Mutating an antibody Fv against the mRNA interferase RelE/StbE

The target is the mRNA interferase RelE/StbE from Pasteurellaceae, a member of a family of bacterial toxins that cleave mRNA. The site is a largely helical surface bordered by a strand and a loop.

Target sequence: MTYSLVLSSTFTKMFKRIDIRQGERILAFLLDNIDGCEDPRAHGKQLKGELRDKWSYRIGDYRVLASIDDGVVTVTATEVDHRKQVYKRR

Starting Fv: VH: EVQLVQSGAEVKKPGESLNISCKASGYNFTKNTIAWVRQLPGKGLEWMGIIYPEVGYTRYSPSFQGQVTISADKSISTAYLQWRSLKASDSAVYYCARRIRREKALDLWGRGTLVTVSS VL: QSVLTQPPSVSGAPGQRVTISCAGSSSNIGDDTKVYWYQQLPGTAPKLLIYGNDKRPSGVPDRFSGSKSGTSASLAITGLQAEDEADYYCQSYDGSLSFNLVFGTGTKVTVL

The predicted pose of the binder on its target:
């Protein structure tokens, strides 16, 4: 059982603001480690508090927030930004 | 079926602009990447650049950075290779190829677009 | 300016075995990298022949095989046939990211 990666429209808009070298690293991580993986939770950390239904992947100084839906076997990357900016959006 | 259809051969003069296209059908265009490859007459394959259409991310080979523009239009499943000002040395066959997401193989190729630039 | 080095040509008689080398460096052919091979018949677009070092797509005969060792890869053609006369290219990715493609210099196979 392998998970499919989906990039949300919000993620796509935020991604366009990221420096091209950092964007390359973020895309490589998602495509190489998350899309088609058997355990998307092994690559990240569950967030706490009001965001406890979300998972976070760290790529350098950047974070990708994601929802993991086991029912449809999908990881949806919902946000990406510098670590301070991502956590401010609750 | 699953295919990449490239625009037709071009005969151009130096200094003219050109936009050649690569239309995908039969698969999820935005989830895979498109590579552009040049082949000069009698020579080997040269990677020019790659685009990931979902986010518009492009990476150019250093030899082609600033020489061409690679872009995509997701609404019509089409990738583009563009010149602002052609040179005679741009005479070549240009291929587009799909890179499949997980194996990263160039498993589907267009038939090529012959570009001839002459006075 | 990464490049994968291949011999310019190899030849063999029908039925024989030929091999094509593809020499790289640790940055483009290493333990965790994958090597790909493409066949280009005269006047046609390239076609994927081998992926993931040694795997054949559907429709590619088992007389084509790939291997990788150290910083080099090899394509073998056994039972050489006239239709195998073509140009062959190896390809890999330079560095750890999958966006920076590198092609080999190409090898012309001639069937005698």
């Amino acid at each position: 059982m392998t998970y499919s990666l989906v990039l949300s429209s919000t993620f796509t808009k935020m991604f366009k603001r990221i420096d091209i070298r950092q964007g390359e690293r973020i895309l490589a991580f998602l495509l190489d480690n998350i899309d088609g993986c058997e355990d998307p939770r092994a690559h990240g950390k569950q967030l706490k508090g009001e965001l406890r239904d979300k998972w976070s992947y760290r790529i350098g100084d950047y974070r990708v927030l994601a929802s993991i839906d086991d029912g449809v076997v999908t990881v949806t990357a919902t946000e990406v930004d510098h670590r301070k900016q991502v956590y401010k959006r609750r | 079926e699953v295919q990449l259809v490239q625009s037709g051969a071009e005969v151009k003069k130096p200094g003219e602009s050109l936009n050649i296209s690569c239309k995908a059908s039969g698969y999820n265009f935005t989830k895979n990447t498109i590579a552009w490859v040049r082949q000069l007459p009698g020579k080997g394959l040269e990677w020019m650049g790659i685009i990931y259409p979902e986010v518009g991310y492009t990476r150019y080979s250093p030899s082609f950075q600033g020489q061409v523009t690679i872009s995509a239009d997701k609404s019509i499943s089409t990738a583009y290779l563009q010149w602002r000002s052609l040179k005679a040395s741009d005479s070549a066959v240009y291929y587009c190829a799909r890179r499949i997401r997980r194996e990263k193989a160039l498993d589907l190729w267009g038939r090529g677009t012959l570009v001839t630039v002459s006075s | 300016q990464s490049v994968l080095t291949q011999p310019p040509s190899v030849s063999g008689a029908p039925g024989q075995r030929v091999t094509i080398s593809c020499a790289g460096s640790s940055s483009n052919i290493g333990d965790d990298t994958k090597v790909y091979w493409y066949q280009q018949l005269p006047g046609t677009a390239p076609k994927l022949l081998i992926y993931g070092n040694d795997k054949r797509p559907s429709g590619v005969p088992d007389r084509f095989s790939g291997s990788k060792s150290g910083t080099s890869a090899s394509l073998a053609i056994t039972g050489l046939q006239a239709e195998d006369e073509a140009d062959y290219y190896c390809q890999s990715y330079d560095g750890s990211l999958s966006f920076n493609l590198v092609f080999g210099t190409g090898t012309k196979v001639t069937v005698l």

Numbering runs sequentially along each chain, without an antibody numbering scheme. Every structure and outcome here is a computed prediction, not a laboratory measurement.

At the start, heavy CDR-H2 lies over target L7, F15, I20, L27 and L31 and shares target E24 with light CDR-L3, while heavy CDR-H3 faces target D32 and D35. Each design is made from the running best, initially this Fv, and compared with it.

Problem 1. What does heavy Y57F do?

Solution. Predicted affinity increases greatly, and this design becomes the running best. The tyrosine lies against target F15, I20, E24 and L27 and hydrogen-bonds to E24. Phenylalanine gives up that bond and, in this model, the I20 contact. The contacts alone do not explain the gain; perhaps burying the hydroxyl costs more than its bond repays.

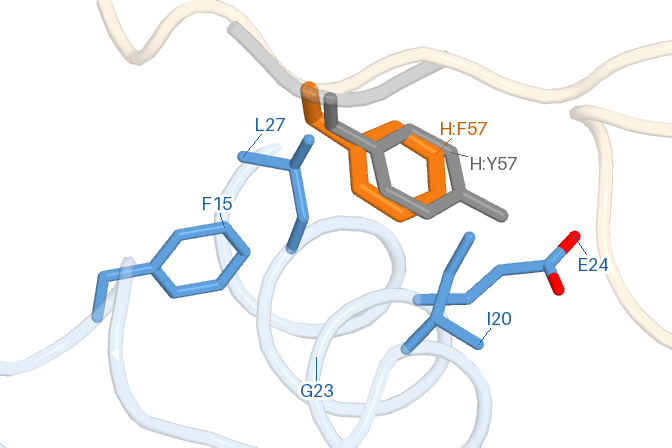
Heavy Y57F, with the old side chain in gray, the new one in orange and target F15, I20, G23, E24 and L27 in blue. These views use one predicted model apiece and draw its polar contacts as dashes; the text goes by what most predictions agree on, which may be fewer bonds.

Problem 2. How does light L97S fare?

Solution. It increases predicted affinity and is kept. Leucine only rests against target E24, whereas serine also hydrogen-bonds to it. A small hydroxyl side chain is probably a better neighbor for a carboxylate.

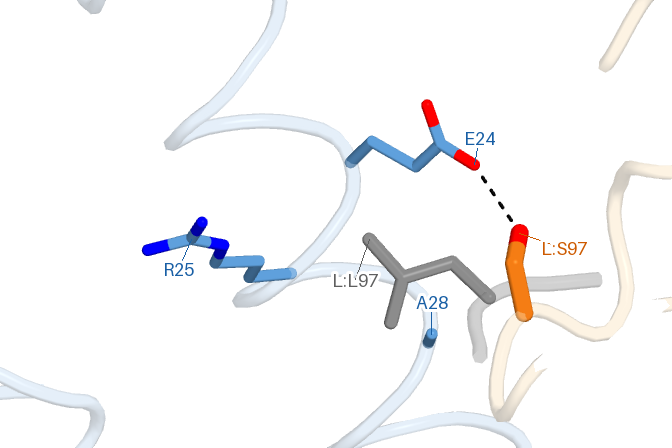
Light L97S beside target E24, R25 and A28.

Problem 3. What follows from heavy R102I with light S97K?

Solution. Predicted affinity decreases, so both are dropped. Heavy R102 has a salt bridge to target D35 and a hydrogen bond to target S4, while isoleucine only grazes D35 and G36. Light K97 loses the serine's bond to target E24 and, despite its opposite charge, finds no lasting contact. Either loss could be responsible.

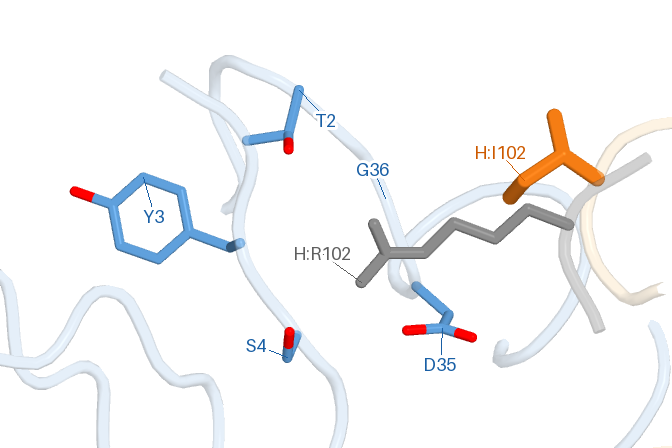
Heavy R102I near target S4, D35 and G36.

Problem 4. What is the effect of heavy V55L?

Solution. Predicted affinity increases, making a new running best. Valine touches target T12, F15 and L27, and leucine keeps these while reaching target L7. The longer side chain appears to fill this nonpolar patch more completely. Heavy K31 also regains a hydrogen bond to the backbone of target L5.

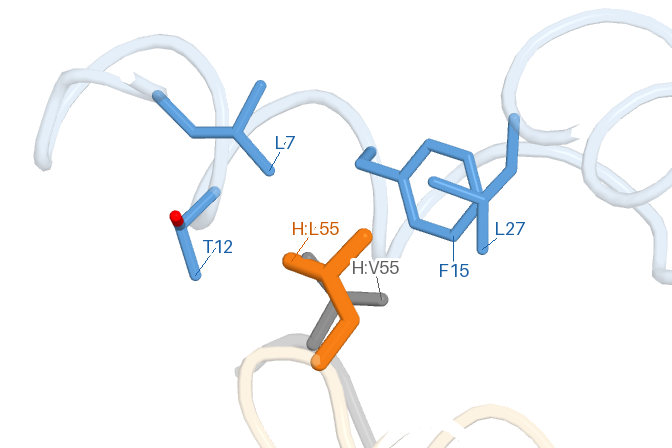
Heavy V55L among target L7, T12, F15 and L27.

Problem 5. How do heavy E54Q, L55E, F57I and R99K fare together?

Solution. Predicted affinity decreases sharply, and none is kept. The complex cannot be modelled reliably, so the new contacts are unknown. Putting a charge where heavy L55 meets target L7, F15 and L27 is a plausible cause, as is removing the heavy F57 ring, but this design isolates neither.

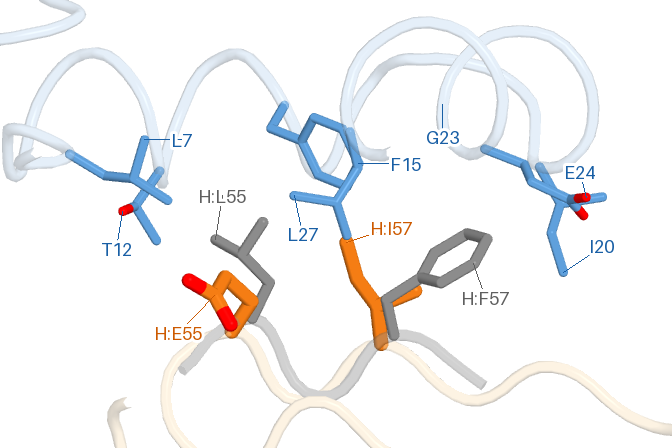
Heavy F57I and L55E laid onto the earlier design's pose, near target L7, F15, I20, E24 and L27.

Problem 6. What does heavy E54G do?

Solution. It decreases predicted affinity and is discarded. Glutamate leans on target L7, a contact glycine lacks. Heavy R101 and R102 also lose hydrogen bonds to the target strand at L5 and S4, so the cost may arise partly away from the mutation.

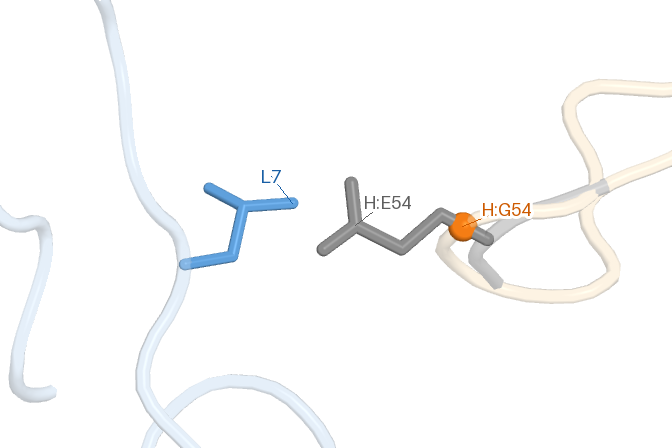
Heavy E54G beside target L7.

Problem 7. What happens with heavy T33L?

Solution. Predicted affinity is essentially unchanged, and the running best stands. Threonine makes no consistent contact, and leucine just brushes target L31. Small contact gains and losses elsewhere may offset each other.

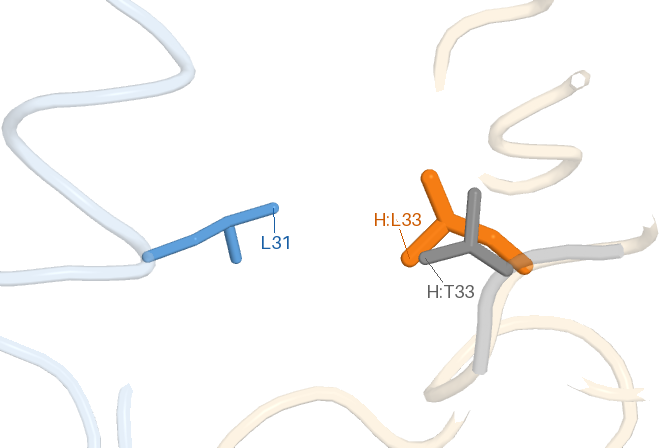
Heavy T33L beside target L31.

Problem 8. What comes of combining heavy T33L, I34T and K104R with light P57L?

Solution. Predicted affinity increases, and all four mutations carry forward. Heavy L33 now sits against target L31. Heavy R104 keeps the lysine's salt bridge to target D32, though not its bond to the L31 backbone. Heavy R102 trades its bond to target S4 for bonds to the backbone of target D32 and D35. Heavy position 34 and light position 57 stay off the target. A repositioned CDR-H3 may explain the gain, but no single mutation can be credited, and heavy T33L alone makes no clear difference.

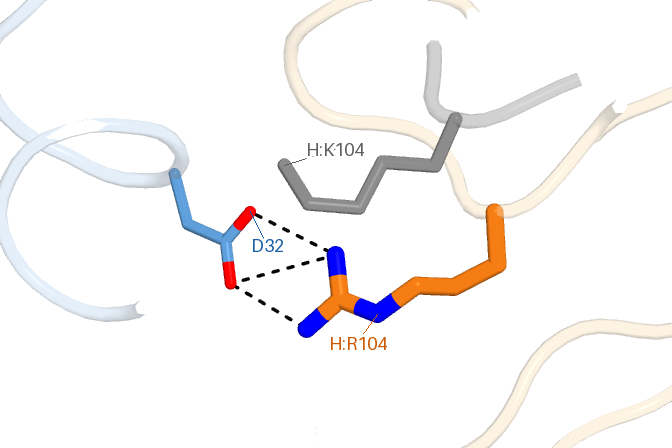
Heavy K104R near target D32, with the old binder laid onto the new pose.

Problem 9. What does heavy E54G do in this background?

Solution. Predicted affinity holds about level, and the mutation is not adopted. The target L7 contact disappears again, while heavy K31 gains a salt bridge to target D35. That bridge may compensate, and the strand bonds lost in design 6 are already absent. The value of heavy E54 seems to depend on its surroundings.

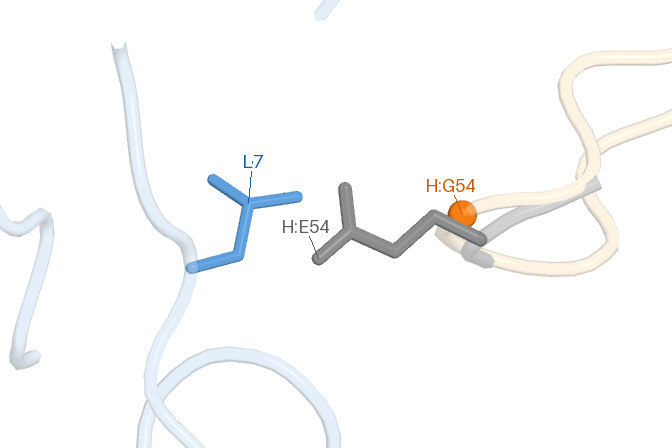
Heavy E54G next to target L7.

Problem 10. How does heavy R102K fare?

Solution. There is little change in predicted affinity, so arginine stays. It hydrogen-bonds to the backbone of target D32 and D35, whereas lysine only skims target D35 and G36. Those bonds appear dispensable, and a positive charge near this acidic stretch may suffice.

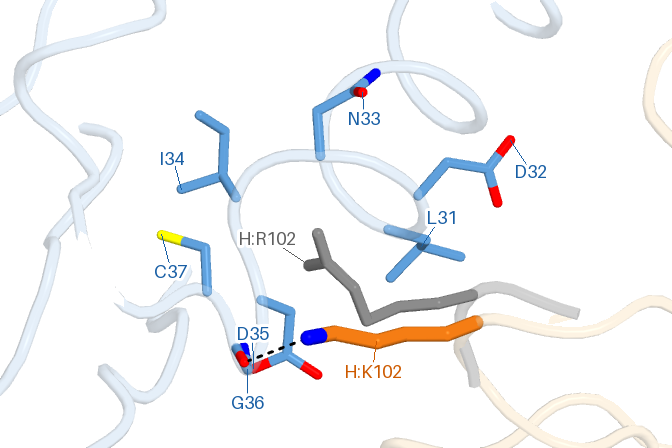
Heavy R102K along target L31 through C37.

Problem 11. What is the effect of heavy F57L?

Solution. Predicted affinity decreases, and phenylalanine remains. In the running best its ring covers target F15, I20, G23, E24 and L27. Leucine misses I20, and heavy R59 loses close contact with target I20 and E24. Together with design 1, this suggests a preference for a broad ring without a polar tip.

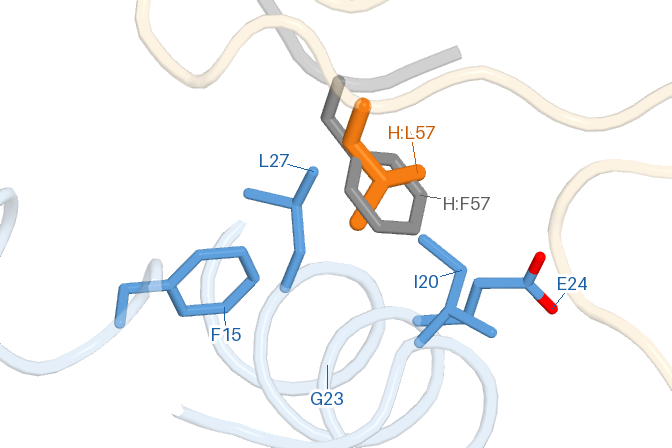
Heavy F57L among target F15, I20, G23, E24 and L27.

Problem 12. What happens with heavy L33V?

Solution. Predicted affinity stays about the same, and leucine is retained. The shorter valine scarcely reaches target L31, which leucine rests against, so that contact probably contributes little.

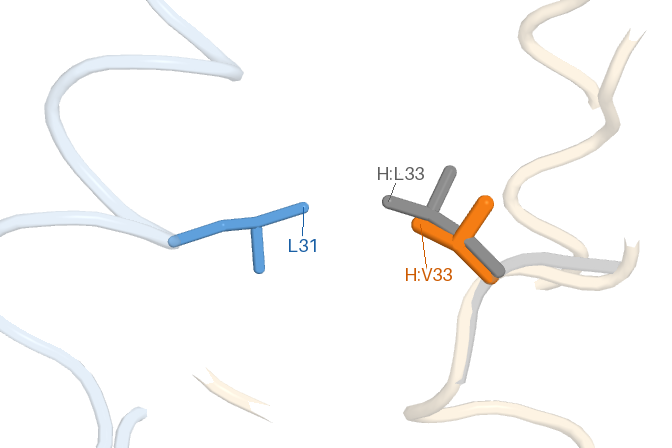
Heavy L33V beside target L31.

Problem 13. What follows from heavy Y52F with light F99H?

Solution. The pair decreases predicted affinity and is set aside. Heavy position 52 keeps target L27 but exchanges target L31 for L7. Light H99 retains contact with target E24, L27 and A28 and adds backbone hydrogen bonding with E24, while heavy F57 loses target I20 and G23. The new bonds may not repay poorer nonpolar contact, though the two mutations cannot be separated.

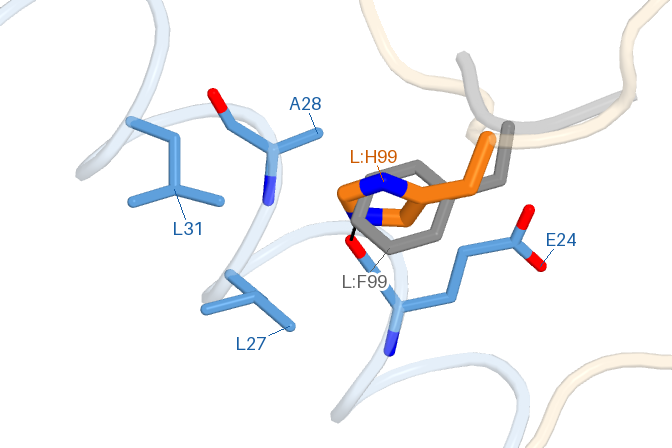
Light F99H near target E24, L27, A28 and L31.

Problem 14. How does heavy G56D with light G95S fare?

Solution. Predicted affinity increases, and both join the running best. Neither position consistently touches the target before or after, so the contacts do not explain the result. Replacing glycines may stiffen the loops, but that is conjecture.

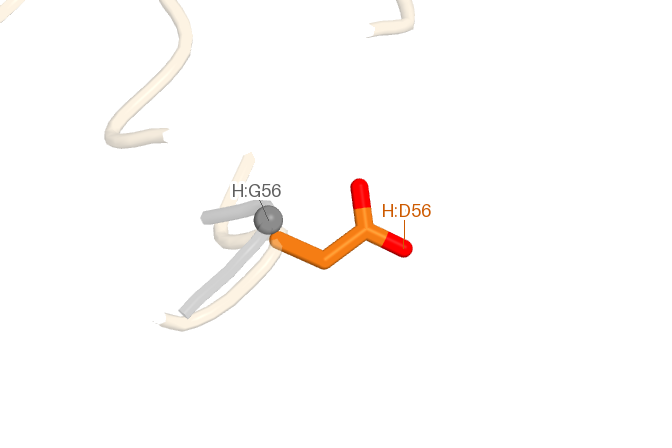
Heavy G56D, with no target residue close enough to draw.

Problem 15. What does heavy Y52D with light S98D do?

Solution. A large decrease in predicted affinity rules this design out, and no dependable binding position emerges. In the running best, heavy Y52 covers target L27 and L31, and the light S98 backbone hydrogen-bonds to target E24. One aspartate would face nonpolar side chains and the other a like charge, so either could be at fault.

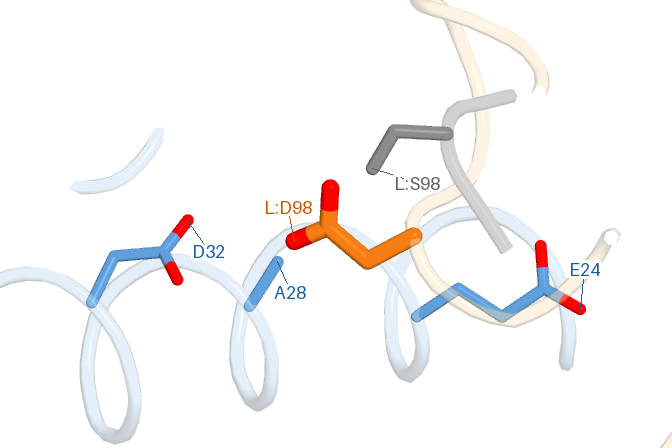
Light S98D with target E24, A28 and D32.

Problem 16. What comes of heavy R59T with light F99Y?

Solution. Predicted affinity hardly moves, and neither is kept. Heavy T59 still touches target I20 but lacks the arginine's salt bridge to target E24. Light Y99 keeps the ring's contacts and adds a hydrogen bond from its backbone to E24. The effects may each be small, or they may cancel.

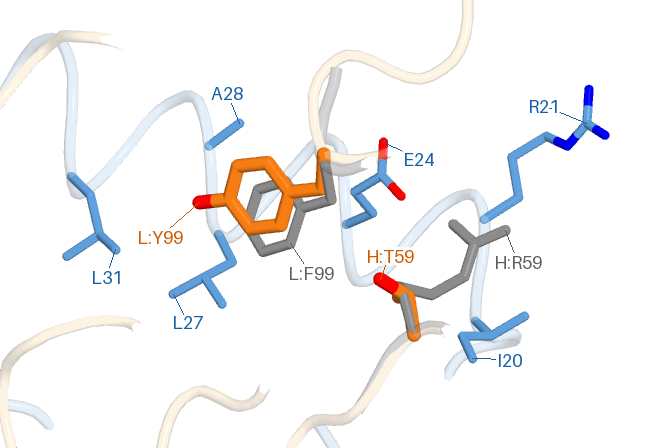
Light F99Y and heavy R59T near target I20, E24, L27 and A28.

Problem 17. What is the effect of heavy L55G?

Solution. Predicted affinity decreases steeply, so leucine stays. It nestles among target L7, F11, T12, F15 and L27, whereas glycine has only glancing contact with L7 and T12. Heavy F57 also loses target I20 and G23. A new salt bridge from heavy D56 to target K16 and a bond from heavy E54 to the target L7 backbone apparently cannot make up for the vacated patch.

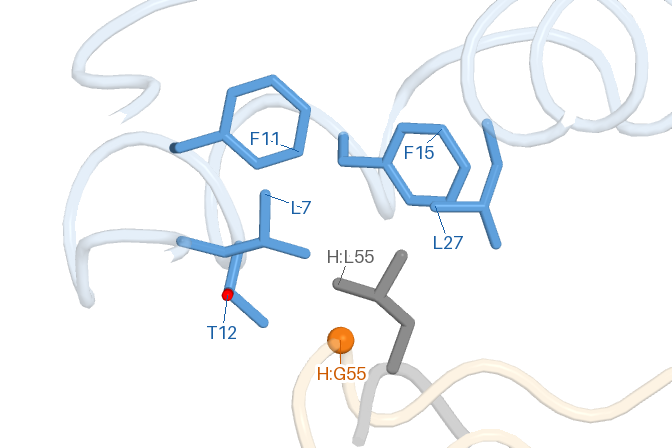
Heavy L55G among target L7, F11, T12, F15 and L27.

Problem 18. What happens with light S96G?

Solution. It leaves predicted affinity much as it is and is not adopted. Serine only brushes target R21, so glycine probably gives up little in losing that contact.

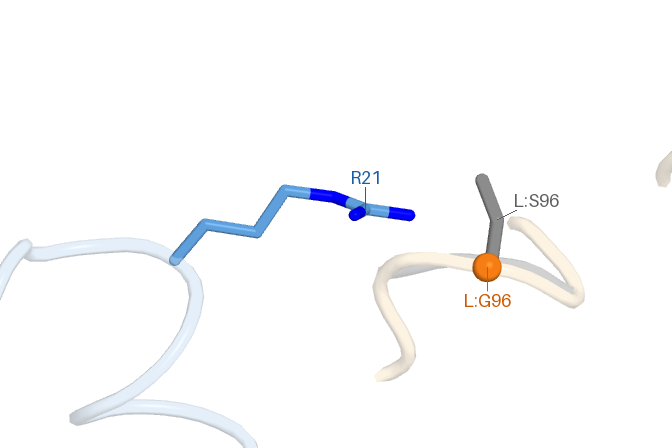
Light S96G beside target R21.

The best design overall is design 14, which carries heavy T33L, I34T, V55L, G56D, Y57F and K104R with light P57L, G95S and L97S. Its predicted affinity is far above that of the start, and its interface is modelled with confidence.

Final Fv: VH: EVQLVQSGAEVKKPGESLNISCKASGYNFTKNLTAWVRQLPGKGLEWMGIIYPELDFTRYSPSFQGQVTISADKSISTAYLQWRSLKASDSAVYYCARRIRRERALDLWGRGTLVTVSS VL: QSVLTQPPSVSGAPGQRVTISCAGSSSNIGDDTKVYWYQQLPGTAPKLLIYGNDKRLSGVPDRFSGSKSGTSASLAITGLQAEDEADYYCQSYDSSSSFNLVFGTGTKVTVL

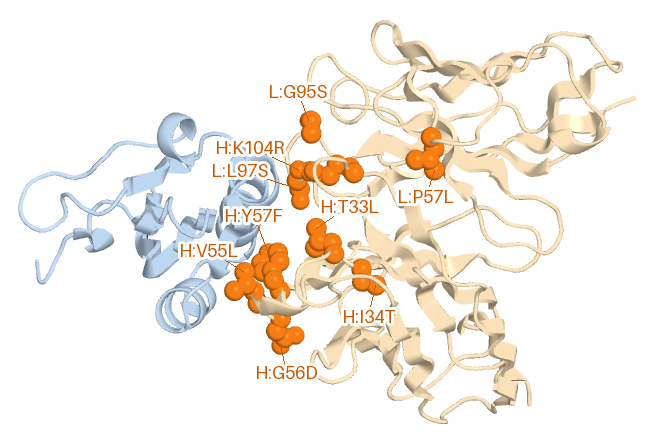
The final complex, with the target in pale blue, the binder in pale orange and the side chains that differ from the start as orange spheres.

The predictions favor, above all, close nonpolar coverage of the target surface around F15 and L27. Heavy position 55 does better with leucine than with valine or glycine, and heavy position 57 better with phenylalanine than with tyrosine or leucine. Heavy Y52 and light F99 extend this coverage to target L31 and A28, although the case for their rings rests on paired mutations.

Around that core, the predictions favor a small hydrogen-bond donor, serine, at light position 97 for target E24. The best design also keeps positive side chains at heavy positions 59, 101, 102 and 104, facing target E24, D32 and D35, with lysine tolerated at heavy 102. The changes to avoid are shrinking heavy L55 or F57 and, less certainly, placing acidic side chains against the nonpolar patch or beside target E24. Extra polar bonds do not rescue predicted affinity in the designs that lose nonpolar contact at the core.